# Designing a minibinder for a Pleosporales carbonic anhydrase

Target, carbonic anhydrase from Pleosporales: MSSPGALAVIACNETDSRIDLSRYFNLSAASTKVFKTAGGRTSGAINNIYYADQASRIGMIIVVQHSNCASSAGTTETNIRDDIKALKDSPHVRNDIPIIGYALNTETGQLREVNVPRSAPDAEARRRVLSQMGDFGPFWS

Starting minibinder: QMTYREYAEFLRKNADKHLSGEQRKEVIEAIDRVEKYLDAGDEDEAINAFEPLFFLLYRYDLFAKLQ

The two are predicted to dock like this:
């Protein structure tokens, strides 16, 4: 059986007691890899994601950034959208990895998915879905 | 190769088999959103709706149990 790959989580390295990612992710699981960066911004994680994907296939990337982050100047949603674009544009990030952005509201503790405008060609989006389906091919028989 | 609708039905069967309570409900609601777009003929939005569903498959360890 093929594995769907690791869950890669890019998150802020800020130590704020209201930020408890263990509520949403099994951070100690061998299949979950956490990359902490200033503001949860992705430029600082791309090389590490590249090497992690080479060592152990990454099946999905989650970008988590929180409200009121001292390390970030823009709105959380705008930063997440820009960072997802940067990941998708990078030659060091495999182009069939699904990527989702979440805004963490530090006052409520809730994650909210950030809508990324449809900008990728249908073929790219279809490839991402089919890549996940391909991981389960043997059990269709 | 599965169609998107066949894959959504496959995931529904596995959620029913392996999950219960709020976890099952959350996954089923995500599948329902994919199927809603498929029913409307909006394949691009259905593909987009698969992505949060895939996250839930990691979150609730369903990927390891698919069959």
């Amino acid at each position: 059986m093929s594995s769907p790959g690791a869950l890669a989580v890019i998150a802020c390295n800020e130590t704020d007691s209201r930020i408890d990612l263990s509520r949403y992710f099994n951070l100690s699981a061998a299949s979950t890899k956490v990359f902490k960066t200033a503001g949860g911004r992705t430029s600082g994680a791309i090389n590490n994601i590249y090497y992690a994907d080479q060592a152990s296939r990454i099946g999905m990337i989650i970008v988590v950034q929180h409200s009121n982050c001292a390390s970030s100047a823009g709105t959380t949603e705008t930063n997440i959208r820009d960072d997802i674009k940067a990941l998708k544009d990078s030659p060091h990030v495999r182009n069939d990895i699904p990527i989702i952005g979440y805004a963490l509201n530090t006052e409520t503790g809730q994650l909210r998915e950030v809508n990324v405008p449809r900008s990728a060609p249908d073929a790219e989006a279809r490839r991402r879905v089919l890549s996940q389906m391909g991981d389960f091919g043997p059990f269709w028989s | 190769q599965m169609t998107y609708r066949e894959y959504a039905e496959f995931l529904r069967k596995n959620a029913d088999k392996h999950l219960s309570g709020e976890q099952r409900k959350e996954v089923i609601e995500a599948i329902d959103r994919v199927e809603k777009y498929l029913d409307a003929g909006d394949e691009d939005e259905a593909i987009n709706a698969f992505e949060p569903l895939f996250f839930l498959l990691y979150r609730y360890d369903l990927f390891a149990k698919l069959q």

Every structure and binding outcome here comes from computation rather than experiment.

## 1. What happens on changing binder Arg59 to Tyr?

Arg59 hydrogen-bonds to the backbone of target Arg23 and Tyr24. The change is expected to hurt, so the starting sequence remains the working design. The variant cannot be placed reliably, leaving the reason uncertain.

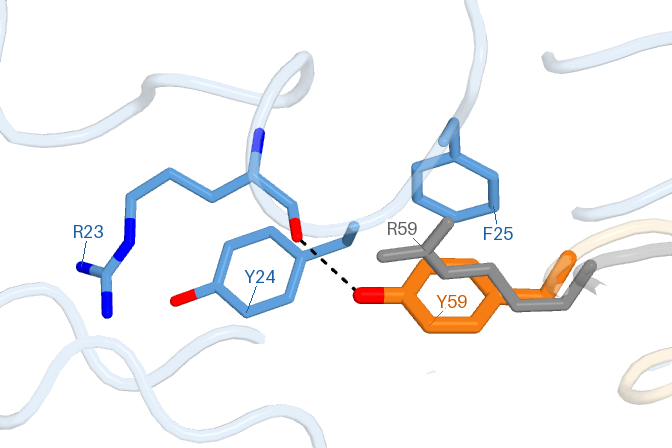
Arg59 (gray) to Tyr (orange), with target Arg23, Tyr24 and Phe25 in blue. Each close-up shows one of several predicted models, with close polar atoms joined by dashes; the text counts only contacts that most of the models share.

## 2. What about binder Tyr58 to Leu?

Tyr58 hydrogen-bonds to the backbone of target Pro4 and Gly5 and rests against Ala6, Leu7 and Met60. Predicted affinity is far lower, and Tyr stays. No dependable binding arrangement emerges, possibly because leucine lacks both the ring and the hydroxyl.

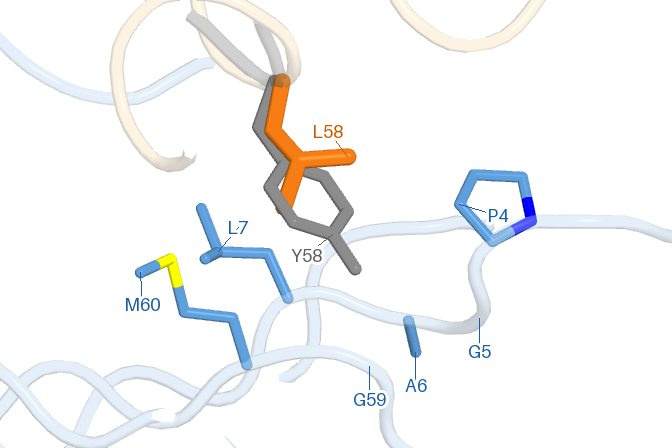
Tyr58 to Leu, overlaid on the earlier pose, near target Pro4, Gly5 and Met60.

## 3. How does the binder fare with Gln1 to Gly, Phe54 to Trp and Phe55 to Val?

Gln1 has no lasting contact. Phe54 touches target Met60, Val129 and Gln132, and Phe55 touches target Phe25, Met60, Ile62 and Tyr102. The variant comes out ahead in the prediction and becomes the working design.

The binder repositions, with Gly1 still free. Trp54 spans target Met60, Pro98, Val129, Leu130 and Met133, while Val55 keeps target Met60 and Ile62. A broad ring with a small neighbor may fit this nonpolar surface better, though no change is isolated.

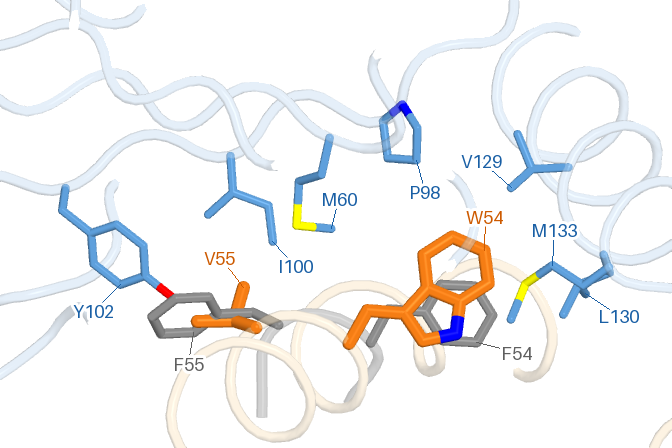
Phe54 to Trp and Phe55 to Val, near target Met60, Pro98 and Met133.

## 4. What does binder Pro52 to Arg do?

Pro52, in helix 3, grazes target Ile100. The change is expected to help and is kept. Arg52 lies against target Ile100 and forms a salt bridge with Glu113. That charge pair probably contributes, and removing proline may steady the helix.

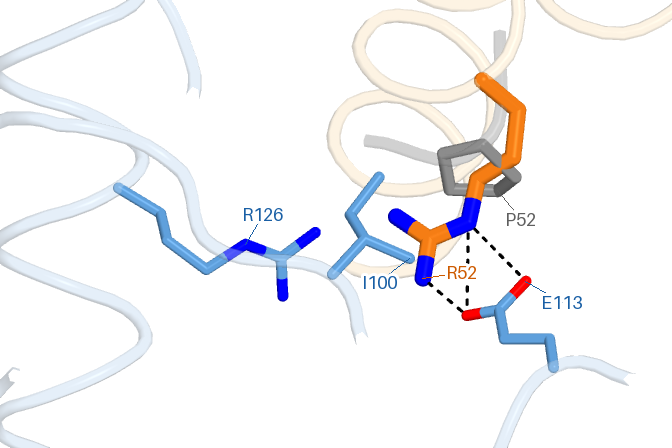
Pro52 to Arg, near target Ile100 and Glu113.

## 5. What follows from binder Tyr4 to Phe, Phe10 to Tyr and Glu51 to Asn?

Tyr4 touches target Phe136, and Phe10 target Met1. Glu51 meets target Pro98 and salt-bridges Arg126. Predicted affinity is lower, so nothing carries forward.

Phe4 only brushes its partner, Tyr10 disengages, and neutral Asn51 meets target Met60 and Ile100. The lost charge pair or the looser ring contacts could be responsible.

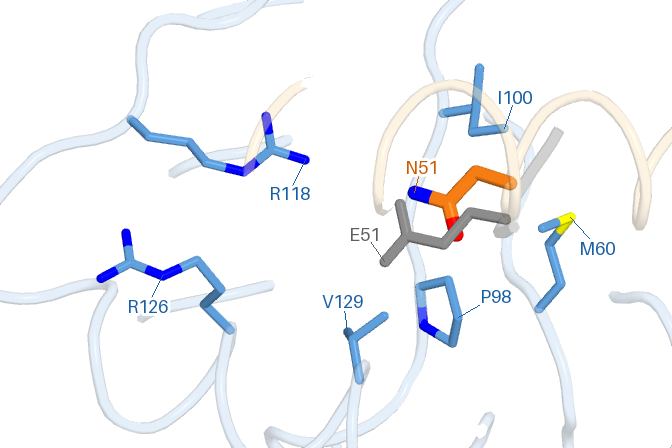
Glu51 to Asn, near target Met60, Ile100 and Arg126.

## 6. How about binder Glu29 to Ala, Asn48 to Ser and Arg59 to Lys?

Glu29 has no regular partner, Asn48 skims target Arg118 and Arg126, and Arg59 touches target Tyr24 and bonds to its backbone. Predicted affinity is higher, and all three changes enter the working design.

Ala29 stays unengaged, Ser48 hydrogen-bonds to target Arg118, and Lys59 touches target Tyr24 without the bond. Binder Val34, Leu38 and Glu43 gain contacts with target Met133, Leu130 and Arg126, respectively. The benefit may be spread across these additions.

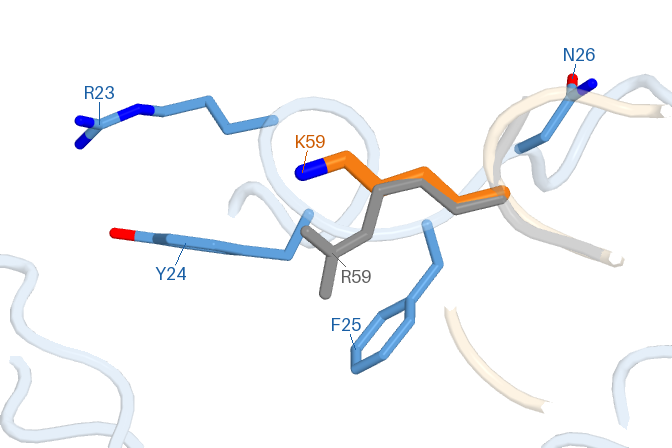
Arg59 to Lys, near target Arg23 and Tyr24.

## 7. What comes of binder Val34 to Ala, Leu38 to Ile and Val55 to Phe?

In helix 2, Val34 touches target Met133, and Leu38 covers target Leu130, Phe136 and Phe139. Val55 meets target Met60, Ile100 and Tyr102. The variant comes out behind in the prediction and is dropped.

Ala34 loses contact, Ile38 retains only target Phe139, and Phe55 meets target Phe25, Ile62 and Tyr102. Thinner packing along helix 2 is one plausible cost.

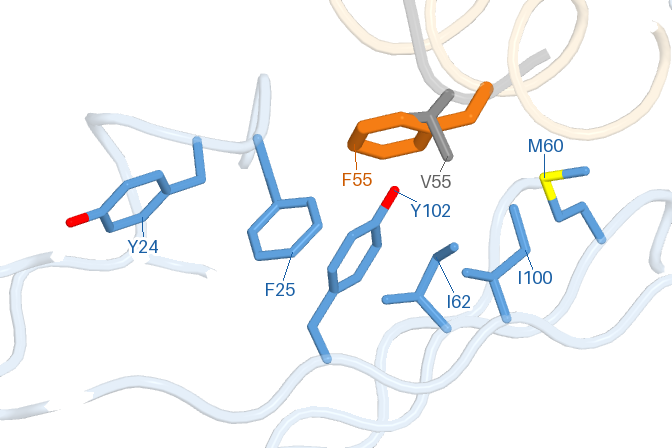
Val55 to Phe, near target Phe25, Ile62 and Tyr102.

## 8. And binder Leu38 to Ile and Val55 to Phe, alongside Asp44 to Glu?

Asp44 rests against target Arg118, while Leu38 and Val55 hold the contacts just described. This set is expected to hurt and is not kept.

Ile38 misses target Leu130, Glu44 only skims target Pro117 and Arg118, and Phe55 trades target Ile100 for Phe25. Either change shared with the previous variant may fit poorly, but neither is tested alone.

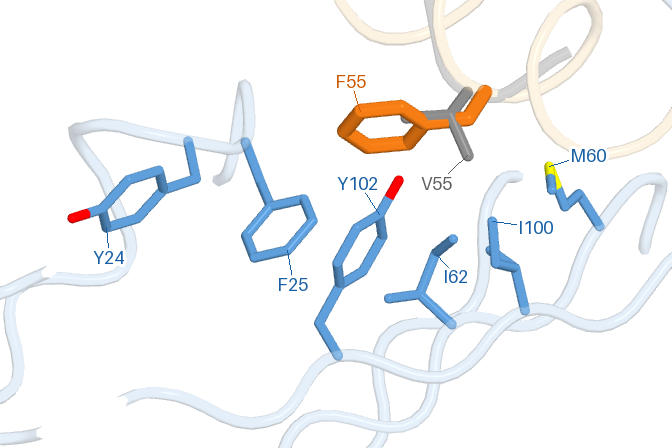
Val55 to Phe, near target Phe25, Met60 and Ile100.

## 9. What is the effect of binder Phe63 to Leu?

Phe63, in a loop, lies against target Ser3 and Pro4. The variant comes out far behind in the prediction, so Phe stays. Leu63 keeps only target Pro4, and binder helix 2 loses contacts too. The flat ring may help seat the whole binder.

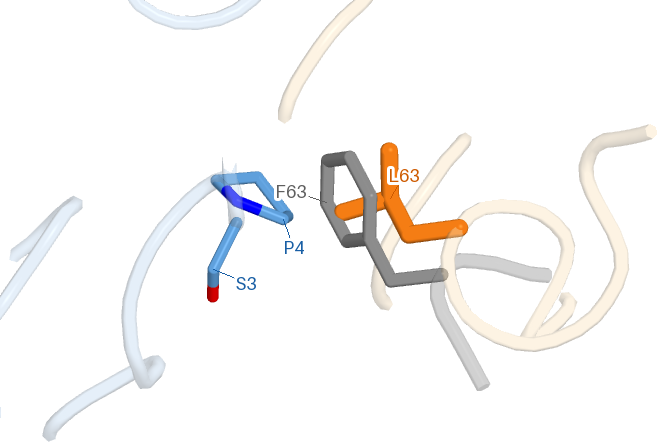
Phe63 to Leu, beside target Ser3 and Pro4.

## 10. How does binder Leu38 to Pro turn out?

Leu38 sits among target Leu130, Phe136 and Phe139. Predicted affinity is lower, and the working design stands. Pro38 holds none of these partners, and the binder moves. Proline probably both distorts helix 2 and leaves the nonpolar patch uncovered.

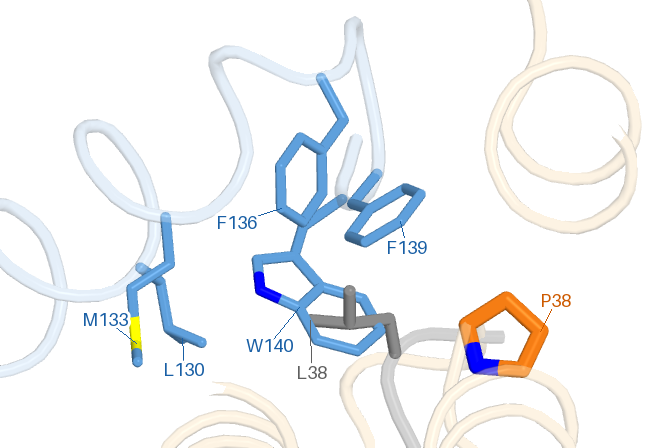
Leu38 to Pro, near target Leu130, Phe136 and Phe139.

## 11. What about binder Ala8 to Leu, Ile47 to Glu and Phe63 to Gln?

Ala8 grazes target Met133, Ile47 contacts target Arg118, Arg126, Val129 and Leu130, and Phe63 covers target Ser3 and Pro4. The changes are expected to hurt greatly and are discarded.

In the repositioned binder, Leu8 is unengaged, Glu47 salt-bridges target Arg127, and Gln63 hydrogen-bonds to target Ser31. These polar links seemingly cannot replace nonpolar packing, and losing Phe63 may explain much of the drop.

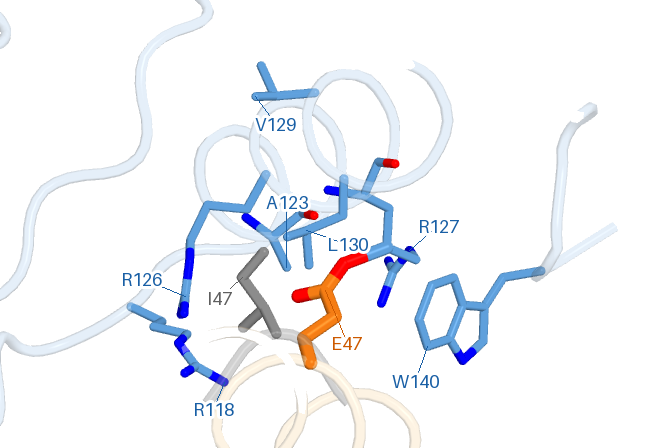
Ile47 to Glu, near target Arg126, Arg127 and Leu130.

## 12. What do binder Asp42 to Leu, Asp44 to Glu and Phe50 to Trp do?

Asp42 brushes target Phe139, and Asp44 meets target Arg118. Phe50 nestles among target Pro98, Val129, Leu130, Gln132 and Met133. With predicted affinity lower, the variant is set aside.

Leu42 and Glu44 make little or no contact, and Trp50 retains just target Leu130 and Met133. The larger ring may not fit, though the other changes could share the cost.

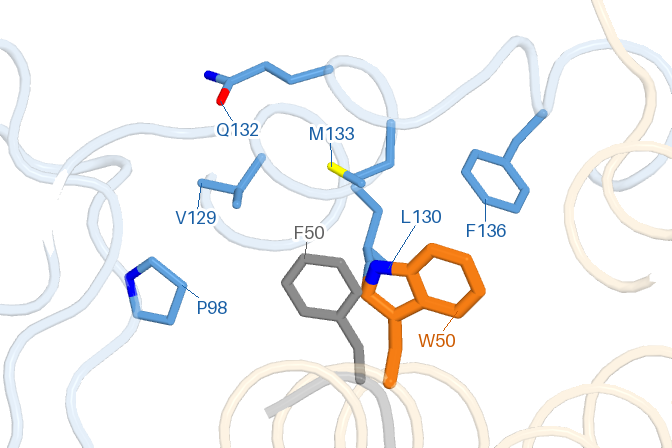
Phe50 to Trp, near target Pro98, Leu130 and Met133.

## 13. How do binder Gly41 to Leu, Ile47 to Val and Glu51 to Gly fare?

Gly41 skims target Phe139, and Ile47 reaches target Arg118, Arg126, Val129 and Leu130. Glu51 touches target Ile100 and salt-bridges Arg118, close to the like-charged Glu113. The variant comes out behind in the prediction and is not adopted.

Leu41 and Val47 lack stable contacts, and Gly51 hardly reaches the target. Lost packing and charge pairing probably outweigh any relief from repulsion.

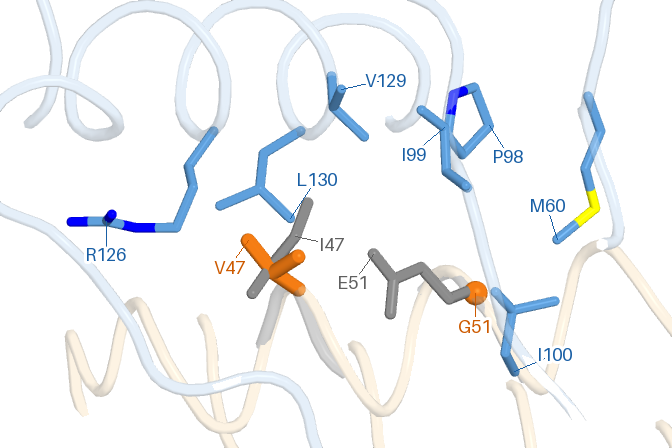
Ile47 to Val and Glu51 to Gly, near target Ile100, Val129 and Leu130.

## 14. What happens with binder Arg52 to Tyr?

Arg52 pairs with target Glu113. Predicted affinity is much lower, so Arg remains. Tyr52 merely brushes target Tyr102, suggesting that this position benefits from positive charge and not simply from losing proline.

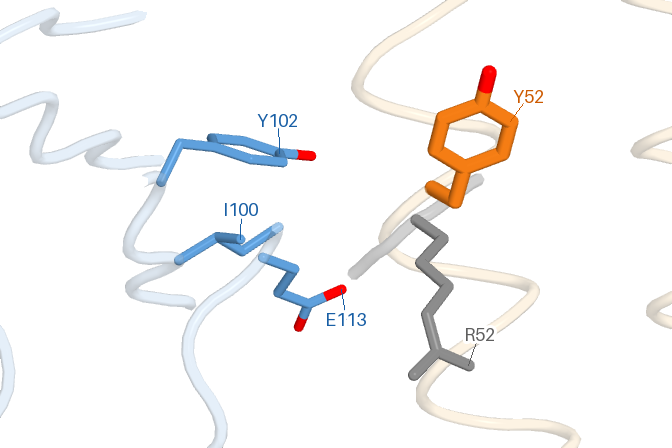
Arg52 to Tyr, near target Tyr102 and Glu113.

## 15. What results from binder Phe10 to Ile?

Phe10, in helix 1, leans on target Met1. The change is expected to hurt and is left out. Ile10 loses that contact, perhaps because it is shorter, and binder Glu43 loses its salt bridge with target Arg126.

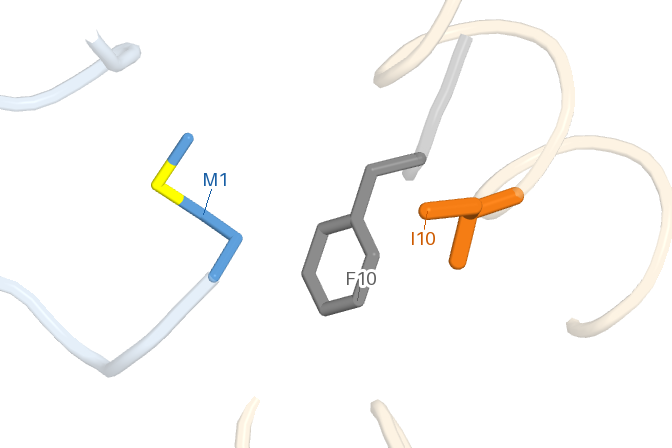
Phe10 to Ile, beside target Met1.

## 16. How about binder Tyr4 to Ala, Val34 to Ala and Arg52 to Pro?

Tyr4 touches target Met133 and Phe136 and shares a backbone hydrogen bond with Asp135. Val34 meets target Met133, and Arg52 pairs with target Glu113. The variant comes out behind in the prediction, leaving the working design unchanged.

Ala4 moves to target Phe139, Ala34 disengages, and Pro52 touches target Ile100 with no salt bridge. Reduced packing and the missing charge may both matter.

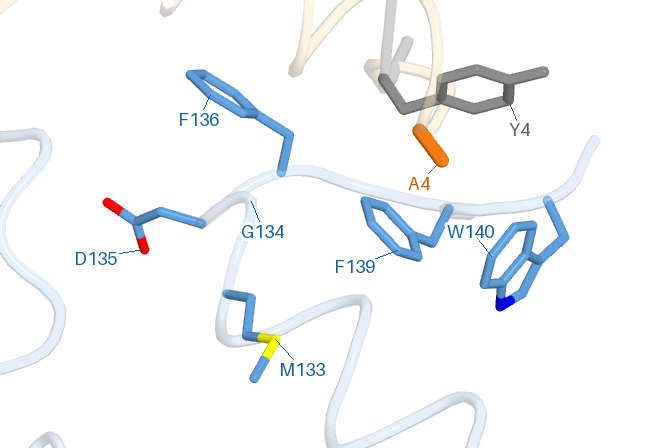
Tyr4 to Ala, near target Asp135, Phe136 and Phe139.

## What does this target want from a binder?

The best design is variant 6, with a confidently modelled interface and predicted affinity far above the start. It carries Gln1 to Gly, Glu29 to Ala, Asn48 to Ser, Pro52 to Arg, Phe54 to Trp, Phe55 to Val and Arg59 to Lys.

Its sequence: GMTYREYAEFLRKNADKHLSGEQRKEVIAAIDRVEKYLDAGDEDEAISAFERLWVLLYKYDLFAKLQ

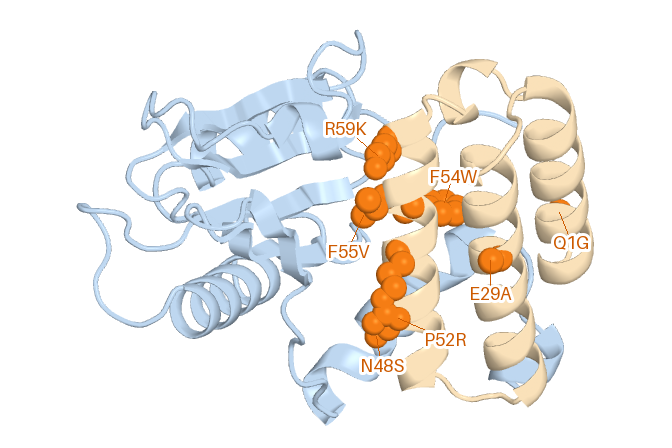
The final complex, with the target pale blue, the binder pale orange and side chains that differ from the start as orange spheres.

The predictions favor a nonpolar face on binder helix 3, where Ile47, Phe50, Trp54 and a compact Val55 cover target Met60, Ile100, Val129, Leu130 and Met133. These preferences rest on grouped changes.

Single changes give firmer support to binder Tyr58, Phe63 and Phe10 as aromatic partners for the target's N-terminal stretch, and to binder Leu38 against target Leu130, Phe136 and Phe139. They also favor a positive Arg52 facing target Glu113. In the best model, binder Glu43, Ser48 and Glu51 supply acidic or hydrogen-bonding partners for target Arg126 and Arg118, and binder position 59 stays basic.

The predictions argue most strongly against giving up the rings at binder positions 58 and 63 or the charge at 52. They also disfavor proline at helical positions 38 and 52 and tyrosine at 59, and suggest caution in trading nonpolar packing for new polar bonds.